# Side-chain swaps in an antibody Fv against dUTP diphosphatase

Our target is dUTP diphosphatase: MLIKFQRISAEAVIPSYAHPGDAGMDVFSTEEALIKAGERKNVRTGVKMEMPEGYAALVWDKSGLAAKDGIKTMAGVIDSGYRGEIVIVLVNLSQKDFEIKKGQKIAQMLIQKVERPEIEEAENLNESKRGEGGFGSTGLF

Our starting Fv, numbered sequentially along each chain: VH: QVQLVQSGAEVKKPGASVKVSCKAFGYTSDLYIIHWVRQAPGQGLEWVGWIIIIVGMTNYAQKFQGRVTMTRDTSISTAYMELSRLRSDDTAVYYCAREDLLRLSLDIWGQGTMVTVSS VL: DIQMTQSPSSVSASVGDRVTIACRASESVYKLLNWYQQRPGKAPQLLIYAADNLESGVPSRFSGSGSGTDFTLTINSLQPEDFATYYCQQSFDSLFTFGGGTKLEIK

A model of the two together, with the target as the first chain:
């Protein structure tokens, strides 16, 4: 399977896996930005992507930014049909301003195979193997 | 599909406060940020601010700093906007709207709440 | 704040006409610009996101173009339901701002 990235600007850094076996690829800022304490910022990556139908890209935190700097992604699902610029929404949950530099890692992205099942509303569902008699059925005595 | 249903029309005197509610119905798992936007009679859309639902973090347009407070009650899937020290030029329809975090747009809007400030 | 200026403020047109509406930002918003349609007495509805992407269910007679500071909404072959007010809005800054609106009236 192949994922394609297109640079919108020459400065954009193409997402990549840092280590063998990593689940997520690093996503990089194409801009310098300041995120004031308590502010959110829409940070451009300068890239667009293409992936096969049946897949989604999942945006996740960089653990260092979250743990050390209090910088949180507003996580999103990127559908296989999306062709706009990938923009990462970051929230500064700390008490200090945070500076983003060009080329800085700001998120990670997982590629996930997804199912799109037919949906049916049912009046009844099959009994589960949990064996709990459903909810609210127990007598305490 | 998420639906946003707002509280009913309000008539207030100058100097009072008003609190408008915005209740979410349906599938709300991607309801992260609610914006408030107002529209005076015959006028354009004016952005008031946003609230991040899960943490209660807010940001307001400078014009409303010190007079607006946005809150939420996650247990009933409801966001609130309170505007204090009302003036006649606060007469407007107040909308809540969901931000789509992928498209960075306001894709779902409440029906609006008319607030009339008159002596 | 990023200021959004729309022109014209109103336009009178006939069914079948082609109409263009301009939006200018006070600084670059790249392609992070949305268009909304508002019919009388109704809430706004998203029409176009990211400058030139149609929202699901929007007729193909609507199109958007532009990047940076200058943007255009085009309606080809106007229909009776298109007579409404149109707003641009930038989402580059998390402090959203709207244009002043363009009212499209039937001639």

Every structure and change in binding here is predicted by computation rather than measured.

## VL Ser94→Asp

We begin with VL Ser94→Asp, which is expected to hurt badly. The serine rests against target Arg40 and hydrogen-bonds to its backbone. The aspartate design yields no reliable structure, so we can only infer that a carboxylate suits this spot poorly, even beside an arginine.

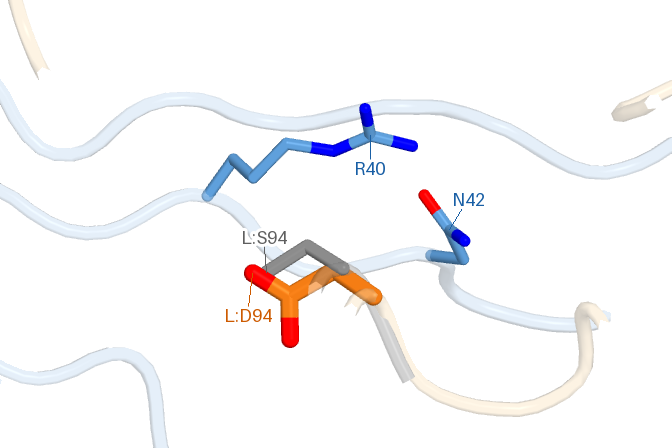
VL Ser94→Asp near target Arg40 and Asn42, with the old side chain gray, the new one orange and target residues blue. The close-ups each come from a single predicted structure, whose polar contacts are dashed; the description keeps to bonds found in a majority of the models.

## VH Ile52→Glu

VH Ile52→Glu gives a far poorer predicted binder. Isoleucine lies against target Val91, one hydrocarbon meeting another. With glutamate the Fv cannot be placed confidently, plausibly because burying a charge against valine is costly.

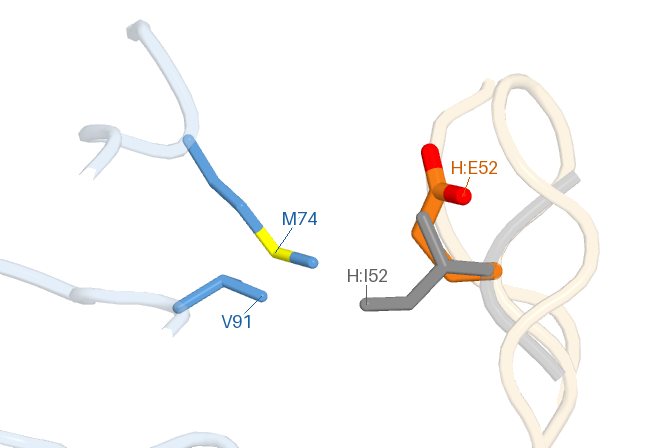
VH Ile52→Glu beside target Met74 and Val91.

## VH Trp50→Gln

With VH Trp50→Gln, predicted binding hardly moves. Tryptophan leans on target Arg40, whereas glutamine hydrogen-bonds to it. Elsewhere, VH Val55 picks up target Leu93, VH Ile33 leaves target Met74, and VL Ser94 loses its bond to the Arg40 backbone. Gains and losses may cancel, and we keep the starting design as the baseline.

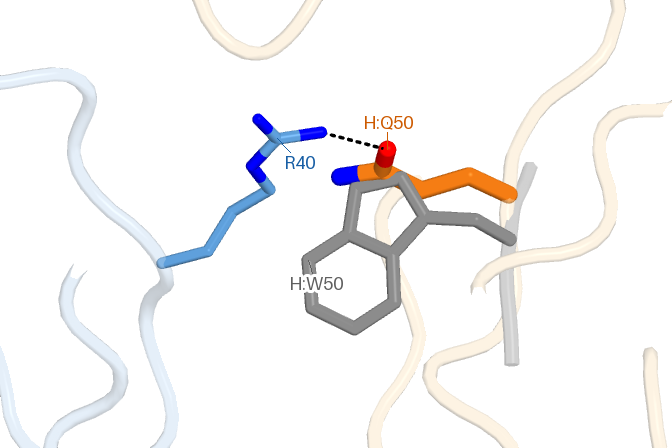
VH Trp50→Gln with target Arg40.

## VL Phe92→Thr

The calculation disfavors VL Phe92→Thr. The phenyl ring sits against target Arg44, and aromatic faces generally pair well with arginine. We have no trustworthy geometry for threonine, but it is probably too small to replace that surface.

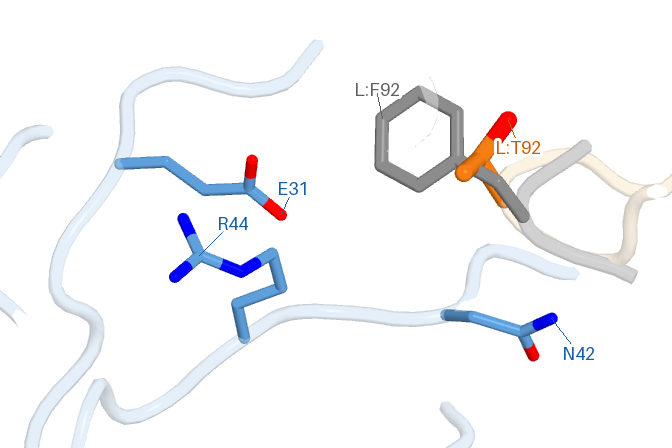
VL Phe92→Thr among target Glu31, Asn42 and Arg44.

## VH Val55→Tyr

VH Val55→Tyr is predicted to stabilize the complex greatly. This CDR-H2 valine has no consistent partner, while tyrosine reaches target Val91 and Leu93. VH Tyr32 also gains a contact with target Ala75. The likely benefit is that the larger ring covers a hydrophobic patch more fully. This design becomes the baseline.

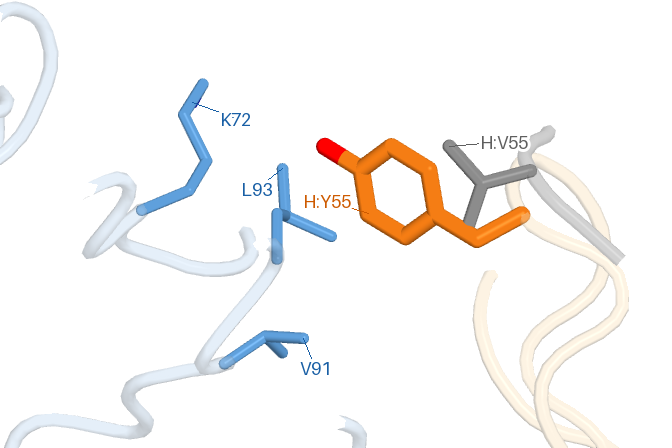
VH Val55→Tyr near target Lys72, Val91 and Leu93.

## VH Tyr55→Arg and VL Ser91→Asn

Together, VH Tyr55→Arg and VL Ser91→Asn are strongly disfavored by the calculation. In the baseline, the tyrosine covers target Val91 and Leu93, and the serine's backbone hydrogen-bonds to target Asn42. The new arrangement is too uncertain to read. A charge on the hydrophobic patch is one suspect, but we cannot separate the swaps, and neither is kept.

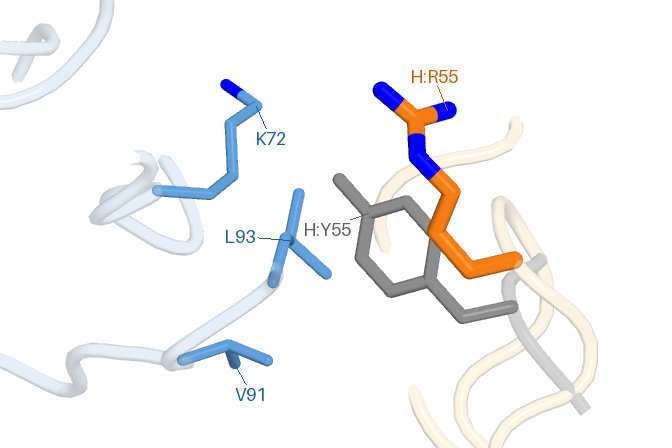
VH Tyr55→Arg near target Lys72, Val91 and Leu93.

## VH Leu104→Gln

In CDR-H3, VH Leu104→Gln is predicted to destabilize the complex severely. Leucine nestles against Asn42 and Val87 on the target's strands. No dependable binding mode emerges for glutamine; since it is similar in size, its polar amide is the likelier problem.

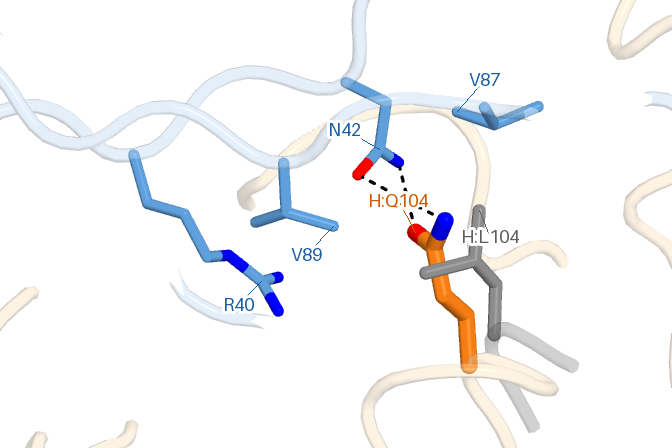
VH Leu104→Gln with target Arg40, Asn42, Val87 and Val89.

## VL Phe92→Tyr

Back in CDR-L3, VL Phe92→Tyr is expected to help. The ring keeps its contact with target Arg44, and now also touches and hydrogen-bonds to target Glu31. Set beside the threonine result, this suggests that the ring supplies the fit and the hydroxyl adds to it. We carry Tyr92 forward.

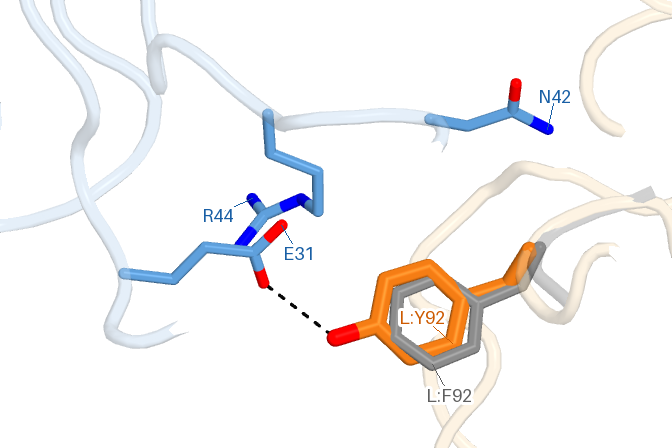
VL Phe92→Tyr among target Glu31, Asn42 and Arg44.

## VL Tyr30→Met

The design with VL Tyr30→Met is a much poorer predicted binder. This CDR-L1 tyrosine is a second ring against target Arg44. Methionine leaves the docking unresolved, perhaps because a flexible chain cannot offer arginine the same flat face.

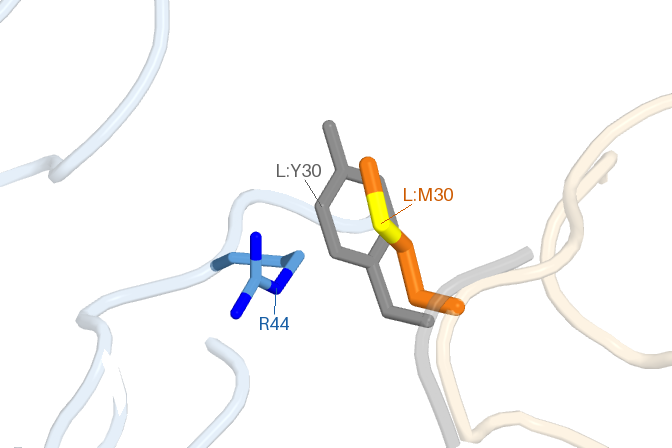
VL Tyr30→Met beside target Arg44.

## VL Ser94→Trp

VL Ser94→Trp is expected to hurt. In the current baseline, serine simply touches target Arg40. Tryptophan preserves that contact, and adds both packing and a hydrogen bond with target Glu39. These contacts do not explain the loss, and the serine stays.

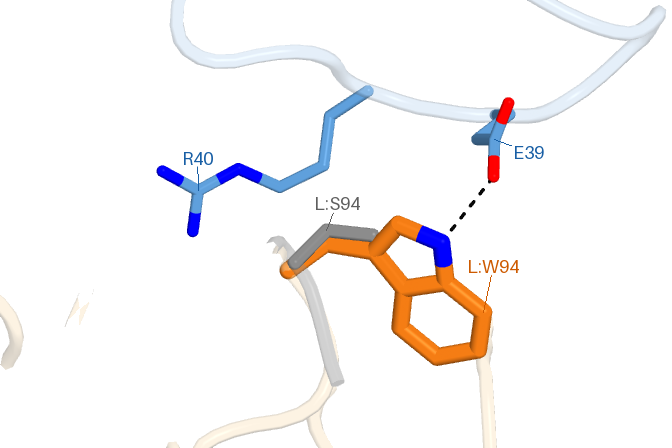
VL Ser94→Trp with target Glu39 and Arg40.

## VH Met57→Leu

The calculation is essentially indifferent to VH Met57→Leu. In CDR-H2, methionine spans target Gly38 and Val91, while leucine meets only Gly38. The Val91 contact seems dispensable from this position, but the swap offers no clear gain, so the baseline stands.

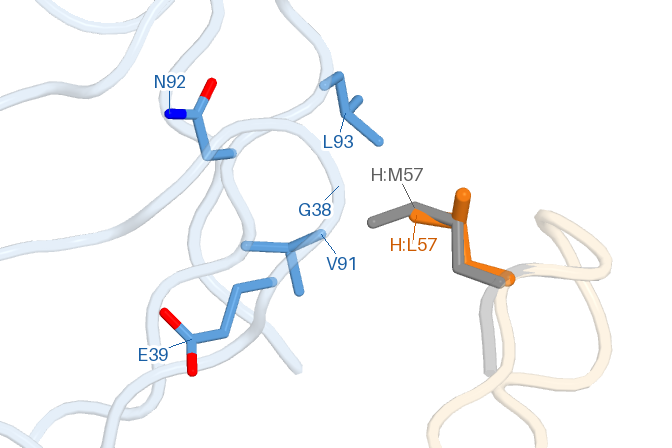
VH Met57→Leu near target Gly38, Val91 and Leu93.

## VH Met57→Glu

At the same position, VH Met57→Glu is predicted to destabilize the complex. Where methionine sits against target Gly38 and Val91, glutamate only grazes Gly38 and Leu93. VH Tyr32 also loses target Met74 and Ala75. Since leucine is tolerated, we can infer a preference for nonpolar side chains here.

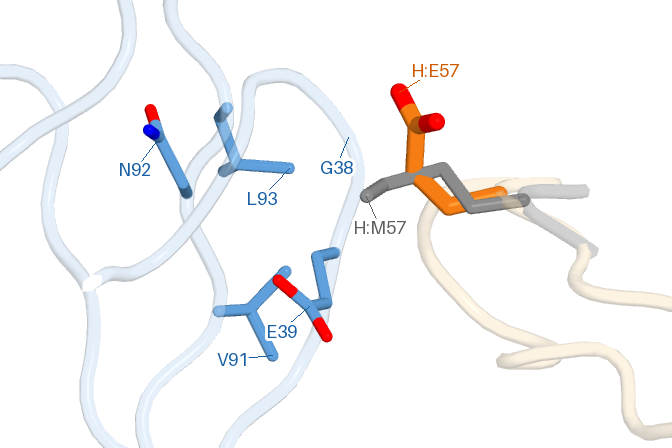
VH Met57→Glu near target Gly38, Val91 and Leu93.

## VH Leu102→Val and VL Ser94→Pro

Combining VH Leu102→Val with VL Ser94→Pro makes a better predicted binder. Valine retains leucine's contacts with target Ile78 and Tyr82, including a backbone hydrogen bond to Tyr82, and adds target Gly76. Proline touches target Arg40 as serine does, while VH Tyr32 lets go of target Met74 and Ala75.

A snugger CDR-H3 or a stiffer CDR-L3 could be responsible, but neither swap is tested alone. Both enter the baseline.

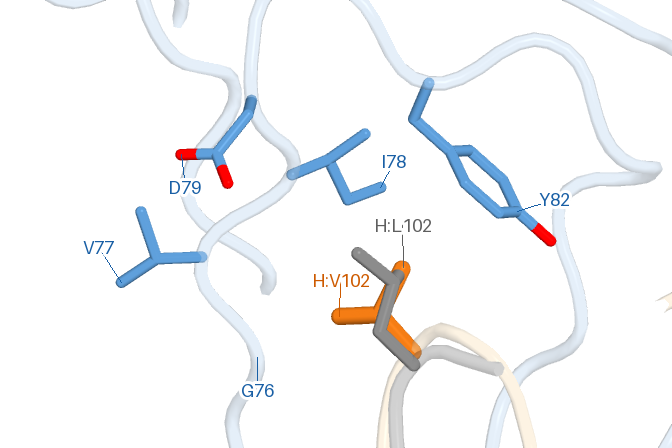
VH Leu102→Val with target Gly76, Ile78 and Tyr82.

## VH Trp50→Pro and VL Leu32→Ile

Pairing VH Trp50→Pro with VL Leu32→Ile leaves predicted binding about level. Proline gives up tryptophan's contact with target Arg40, and VL residue 32 trades target Val87 for Arg44. Meanwhile, VH Tyr32 regains target Met74, and the VL Tyr92 backbone hydrogen-bonds to target Asn42. These shifts may offset one another, and we keep neither swap.

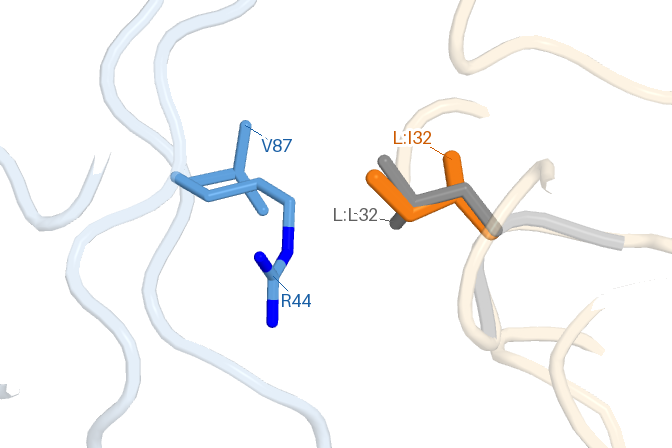
VL Leu32→Ile beside target Arg44 and Val87.

## VH Trp50→Glu

VH Trp50→Glu is expected to make little difference. A salt bridge replaces the ring's contact with target Arg40, which VH Ile52 now touches too. The charge pair may only repay the lost packing and the cost of shedding water. The baseline is unchanged.

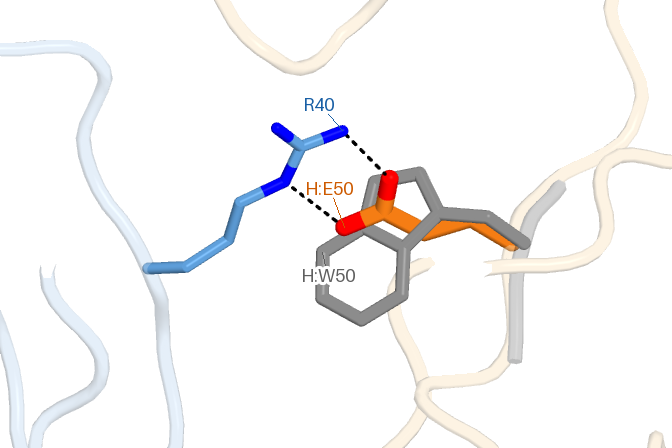
VH Trp50→Glu with target Arg40.

## What this target wants from a binder

The best design overall carries VH Val55→Tyr, VH Leu102→Val, VL Phe92→Tyr and VL Ser94→Pro. It is a far better predicted binder than the start, with a confidently modelled interface.

Its sequence is: VH: QVQLVQSGAEVKKPGASVKVSCKAFGYTSDLYIIHWVRQAPGQGLEWVGWIIIIYGMTNYAQKFQGRVTMTRDTSISTAYMELSRLRSDDTAVYYCAREDLVRLSLDIWGQGTMVTVSS VL: DIQMTQSPSSVSASVGDRVTIACRASESVYKLLNWYQQRPGKAPQLLIYAADNLESGVPSRFSGSGSGTDFTLTINSLQPEDFATYYCQQSYDPLFTFGGGTKLEIK

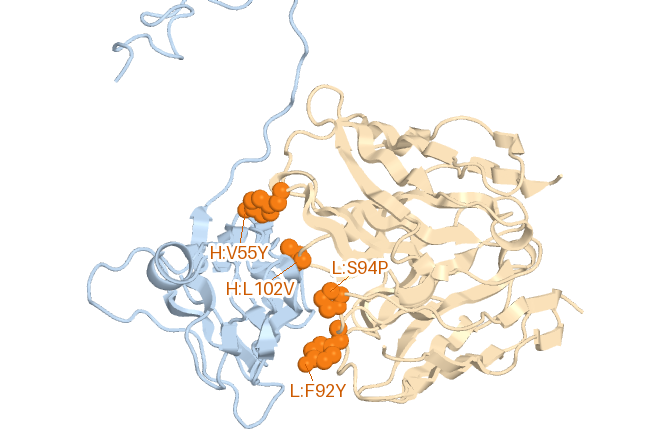
The whole final complex, with the target pale blue, the binder pale orange and side chains that differ from the start as orange spheres.

On VH, the predictions favor nonpolar cover for the target's hydrophobic surface. Ile52, Tyr55 and Met57 share the patch around target Val91 and Leu93, with a large ring preferred at 55 and leucine acceptable at 57. In CDR-H3, Leu101 meets target Met74, Val102 meets Gly76, Ile78 and Tyr82, and Leu104 meets Asn42 and Val87.

On VL, they favor aromatic rings at 30 and 92 against target Arg44, with tyrosine at 92 also bonding to target Glu31. Around target Arg40, VH Glu99 supplies a salt bridge whose worth is untested, and VH position 50 tolerates quite different side chains. VL position 94 appears to prefer something compact and uncharged: serine, or proline as tested alongside VH Val102.

The predictions argue against glutamate at VH 52 or 57, a polar amide at VH 104, aspartate or tryptophan at VL 94, and removing either ring from target Arg44. An extra hydrogen bond or salt bridge does not by itself make a better predicted binder.